The target was a bacterial methylated-DNA--[protein]-cysteine S-methyltransferase, with this sequence: MDSNKPFNQQCYDLLRQIPKGKVVTYADIAHRLGGKAYQAVGNAMANNPDVIIVPCHRVVNSNGAIGKYALGTEKKITLLQEEGVELDTDKGKVLNLDKQRHTFL

The starting binder was a 118-residue nanobody: EVQLVESGGGLVQPGRSLTLSCAASGFIDSTNVMGWYRQAPGKQRELVAAITAKVTYYADSVKGRFTISRDNAKNSIYLQMNSLRPEDTALYYCARYTWTGGPFTDVWGQGTQVTVSS

Predicted starting complex, target first:
């Protein structure tokens, strides 16, 4: 990773690696960037200037909970479902998180 | 190989309407994310609207005035622009994004100029 980039841009570069139908957690991004900056990762997701295009909707909580989204939780669920992510919509969670989880290179 | 061609730009008076079109000359999967960006002189390119199979997005500056739509049979997207303002003056680009895993791949058109002036 290029540590000379702004932190938010480093987050967005990682997001671009997440394929359709897969998710990662906030912790996955923080750890890939060499730290525990969970709040800063969350702030980067909230400030994404290229909503949908840079797929911050593919970032979920470590317990599988879908979480907040710039366009609201309903749109996050819709985006994940149309991309083929299996969800428990009643509980607001990704089913079998590890099965649908992307591992950063 | 996909090419995107924008059309429909022009010089219009404030308050008038334009419809921008973007035609793809290659395969467009209905699951692709498509969008409209714009860039005014001396400014950064900004996302104006985006569309997926079921979700649309609009920048706050255009919400309520612009409508993005998609015709998959024609491999095209459109931007209906109502109540145009001088601040909407920009070069408008159509873009497509593919989620292939690995480096982000996008395809851009050449742009169509919209000028809103009295």

The site combined a target loop carrying D50, V51, I52 and I53 with a helix presenting K75, T78, L79 and E82, and a basic stretch around R16 and K20. The nanobody met it with all three of its CDR loops and a little of its framework. Numbering here runs sequentially along each chain and follows no antibody scheme.

All structures and effects on binding were computed, not measured. Each mutant was built on the running best and compared with it.

The first mutant was Y97F, in CDR3. Bottom line: improved predicted binding, which made it the running best. Tyrosine and phenylalanine both rested against target I53, so the contacts alone did not explain the gain. One plausible reading is that the hydroxyl was a liability beside a greasy isoleucine, since burying a polar group without a partner costs energy.

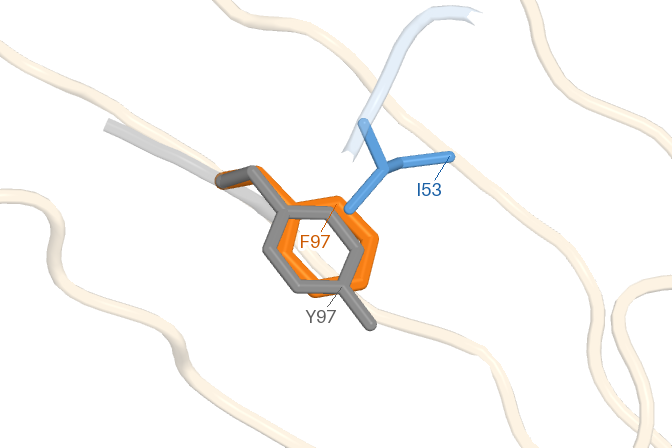
Y97F beside target I53, with the old side chain in gray, the new one in orange and the target in blue. Here and below, any dashes link polar atoms that lie close in one sampled model; some don't hold up in repeat predictions, and the text doesn't count them.

The W99F variant, also in CDR3, showed essentially unchanged predicted binding and was not kept. Tryptophan had hydrogen-bonded to the backbone of target R16 and touched target I53, P55 and R58, whereas phenylalanine reached only I53. Neighboring binder residues also traded contacts with that isoleucine, but why the losses cost so little was unclear.

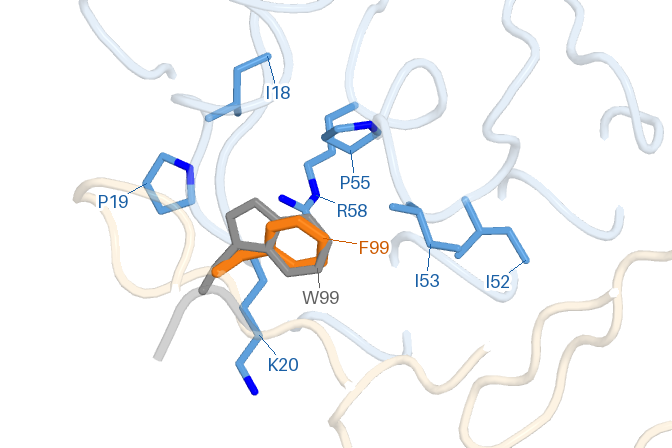
W99F among target residues including K20, I53, P55 and R58.

Next came A50K, in CDR2. Predicted verdict: a large loss. The alanine had just grazed target V51, I52 and I53, and with lysine there, the binder could not be placed reliably. A long, charged side chain probably had no room against this hydrophobic loop.

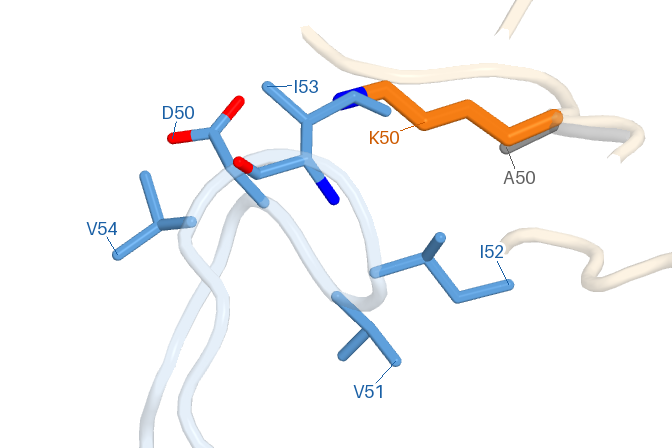
A50K laid onto the earlier design's pose, with target D50, V51, I52, I53 and V54.

According to the prediction, F97V made the binder far worse at holding the target. Valine still touched target I53, but binder W99 lost both its contact with that residue and its hydrogen bond to target R16, while binder T52 came off target I52. The ring at 97 may have supported the surrounding interface in a way that valine could not.

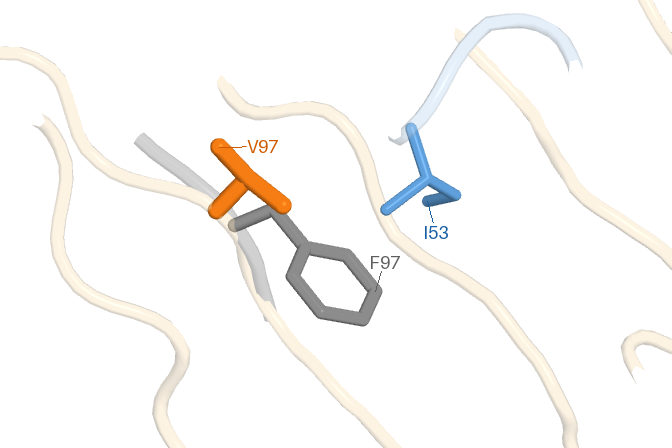
F97V next to target I53.

With F104S in CDR3, predicted affinity roughly matched the running best, which stayed in place. Phenylalanine had leaned on target R16 and I53, while serine found no lasting partner, and binder W99 lost its bond to the R16 backbone. Two new links may have compensated: a salt bridge from binder D106 to target R16, and a hydrogen bond from the backbone of binder A53 to target E82.

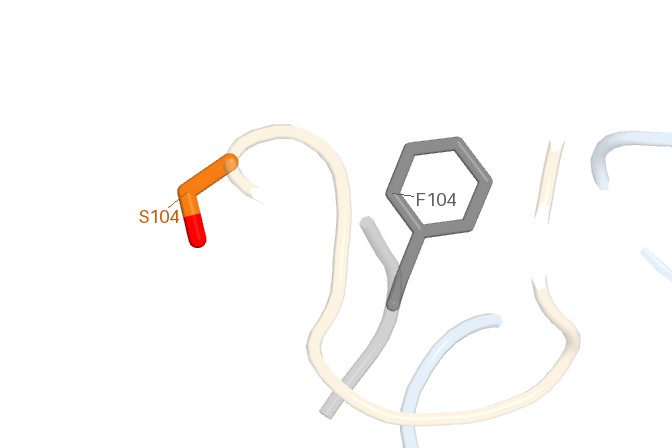
F104S with the old binder laid onto the new pose and no target residue close enough to draw.

Bottom line on F97L: much poorer predicted binding. Where phenylalanine had sat against target I53, the leucine mutant gave no trustworthy arrangement to inspect. Taken with valine and tyrosine, this suggested that the position needed a flat aromatic ring, and that hydrophobicity alone was not enough.

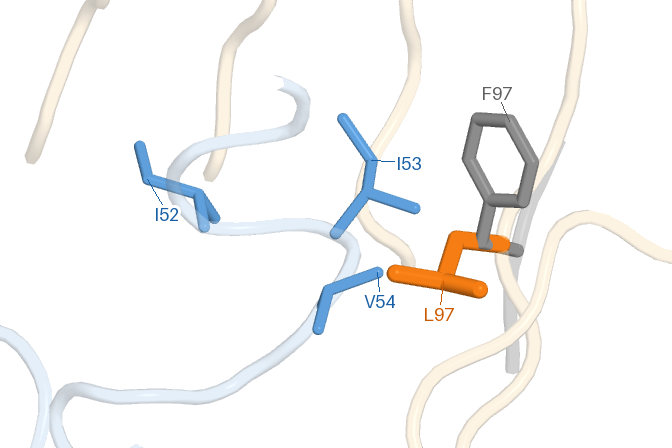
F97L laid onto the earlier design's pose, with target I52, I53 and V54.

The Y57F variant, in CDR2, showed about the same modelled binding, so tyrosine stayed. Both rings lay against target V51 and L71. Those side chains offer a hydroxyl nothing to bond with, and here it seemed to be neither a help nor a burden.

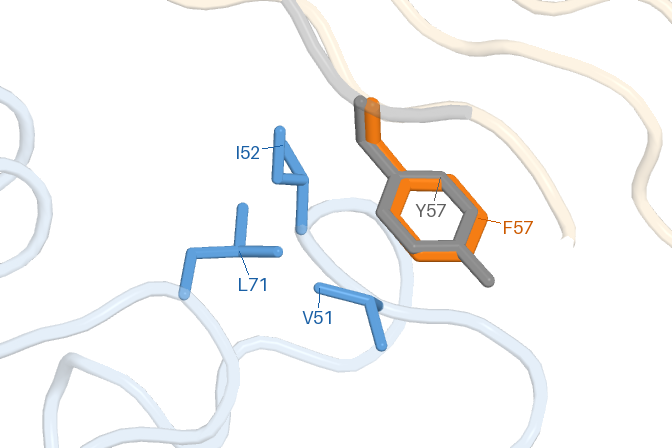
Y57F with target V51, I52 and L71.

K54F, also in CDR2, was assessed next. Computed verdict: a loss. Lysine had lain along target T78 while its backbone hydrogen-bonded to target E82. Phenylalanine touched E82 but kept neither interaction. The disturbance spread, as binder V33 and T52 both parted from target I52, and T52 from target L79 as well.

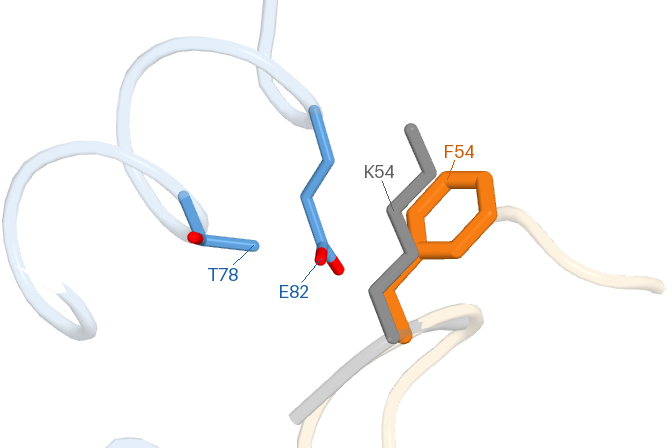
K54F beside target T78 and E82.

By the prediction, K54L left the binder no better or worse at holding the target, and it was not carried forward. Leucine contacted target T78 and E82 and preserved the backbone hydrogen bond, though binder V33 lost touch with target I53. The lysine's charge thus looked dispensable, provided the replacement let the backbone stay seated against the helix.

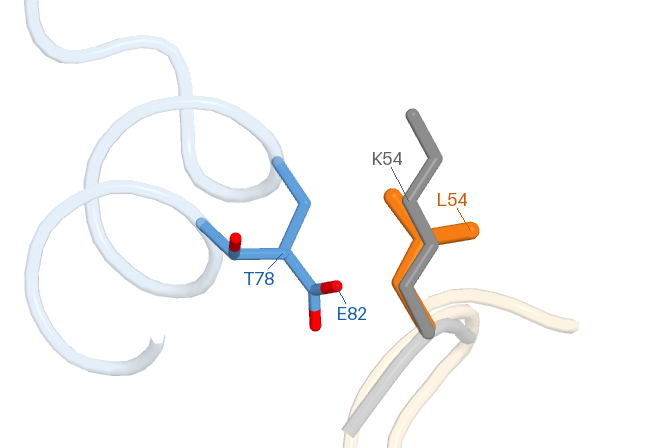
K54L beside target T78 and E82.

With T52N in CDR2, expected affinity fell far below the running best. Threonine had done two jobs, nestling against target I52 and L79 and hydrogen-bonding to target E82. The mutant yielded no dependable pose. Asparagine can form hydrogen bonds too, but its different reach and lack of a methyl group probably suited this partly greasy spot poorly.

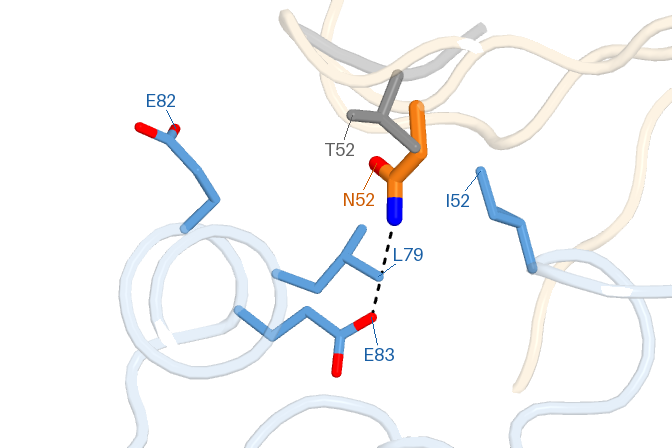
T52N among target I52, L79, E82 and E83.

Bottom line on T52I: far weaker binding in the model. Isoleucine kept the contact with target I52 but not L79, and it had no hydroxyl to offer target E82. The backbone bond from binder K54 to E82 vanished too, and new contacts from binder T31 and Y37 did not make up the difference. Threonine's compact mix of polar and nonpolar character appeared to be what mattered.

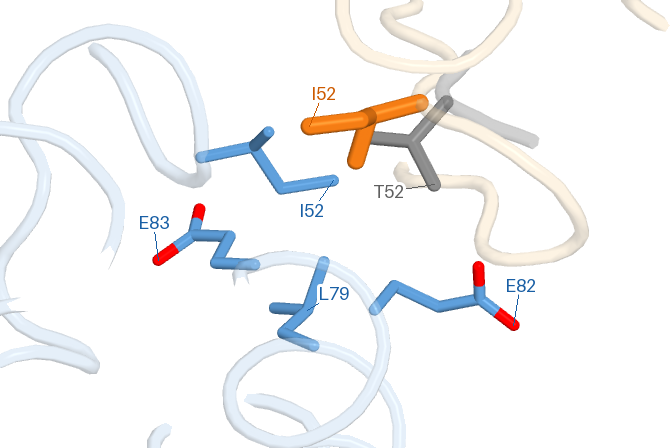
T52I among target I52, L79, E82 and E83.

The Y57I variant showed greatly reduced predicted binding. The contacts did not explain this, because isoleucine retained target V51 and L71 and even added target I52. Its shape, branched right next to the backbone, may have fitted less comfortably than either ring had.

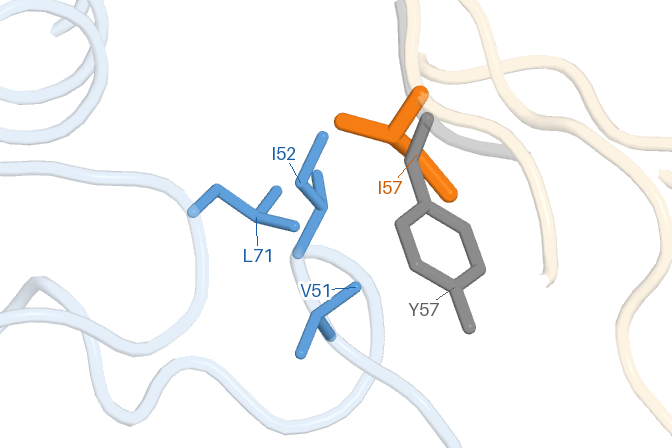
Y57I with target V51, I52 and L71.

Then came V33P, in CDR1. Predicted verdict: a gain, and it joined Y97F in the running best. Proline covered target I52 and I53 just as valine had, and the differences lay elsewhere. Target K20 gained a salt bridge from binder D29 and a hydrogen bond from binder N32, while binder A50 settled onto target I53. Proline restricts the backbone, so it may have held CDR1 in a shape that faced the lysine.

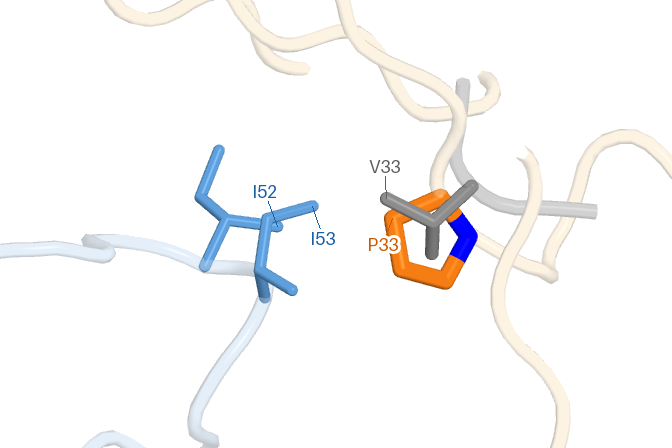
V33P against target I52 and I53.

According to the prediction, V55I in CDR2 made the binder worse at holding the target. Valine had fitted between target I52 on the loop and K75, T78 and L79 on the helix. Isoleucine kept only the helix contacts, and binder A50 lifted off target I53, although the backbone of binder A53 gained a bond to target E82. The extra carbon perhaps wedged CDR2 away from the target loop.

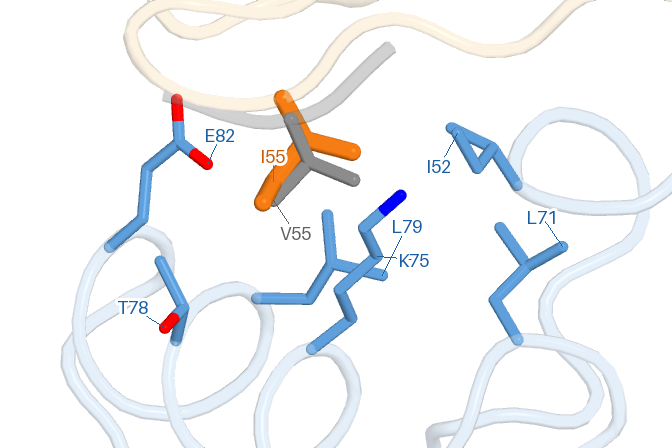
V55I surrounded by target I52, L71, K75, T78, L79 and E82.

With N32D in CDR1, predicted affinity rose above the running best, and the mutation was kept. The hydrogen bond to target K20 became a salt bridge, and binder Y37 gained a packing contact with target D50. Aspartate is nearly the same shape as asparagine, so it likely added attraction to the positive lysine without needing more room.

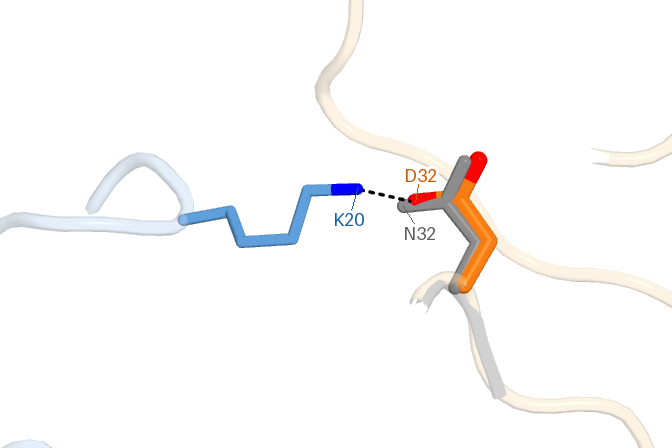
N32D next to target K20.

Bottom line on Y57M: predicted binding was about level, and tyrosine was retained. Methionine held on to target I52 and L71 but not V51. The backbone of binder T56 gained a hydrogen bond to target K75, while binder A50 lost target I53. A flexible, unbranched chain could apparently stand in for the ring where isoleucine could not.

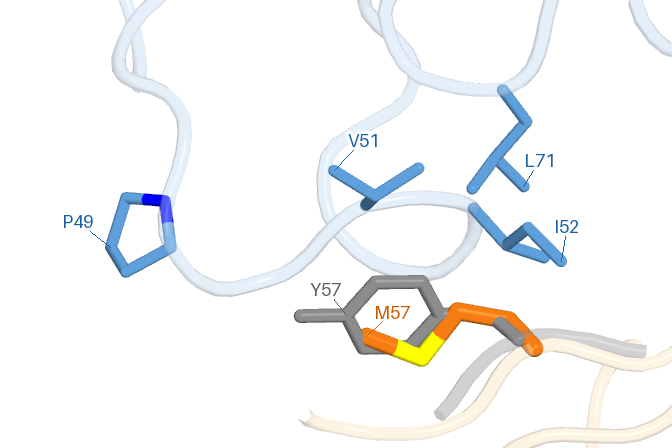
Y57M with target P49, V51, I52 and L71.

The T100A variant, in CDR3, showed no real change in computed binding and was left behind. Threonine had only brushed target K20, and alanine made no consistent contact, so there was probably little to lose.

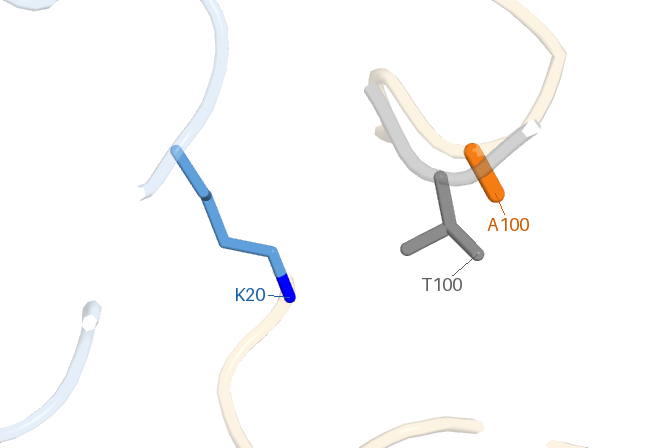
T100A near target K20.

The best design overall was N32D/V33P/Y97F, predicted to bind far better than the start and with a confidently modelled interface. Its sequence was: EVQLVESGGGLVQPGRSLTLSCAASGFIDSTDPMGWYRQAPGKQRELVAAITAKVTYYADSVKGRFTISRDNAKNSIYLQMNSLRPEDTALYYCARFTWTGGPFTDVWGQGTQVTVSS

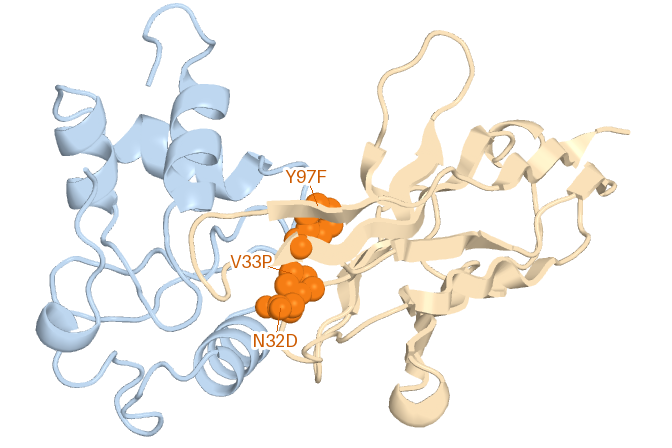
The final complex, with the target in pale blue, the binder in pale orange and the N32D/V33P/Y97F side chains as orange spheres.

For this target, the predictions favored a close nonpolar fit around its I52 and I53. On the binder, that meant proline at 33, a small alanine at 50 and phenylalanine at 97. Polar anchors flanked this patch: acidic binder residues at 29 and 32 paired with target K20, while the hydroxyl of binder T52 and the backbone at 54 held target E82. Valine at binder position 55 spanned the target's loop and helix, and position 57 accepted an aromatic ring or methionine against target L71. Binder positions 99, 100 and 104 each tolerated the one smaller residue tried.

The changes to avoid in the binder, by the same predictions, were lysine at 50, valine or leucine at 97, asparagine or isoleucine at 52, phenylalanine at 54, and isoleucine at 55 or 57. Even against the greasy parts of this site, the favored side chain was the one whose shape fitted, and another hydrophobic residue was often no substitute.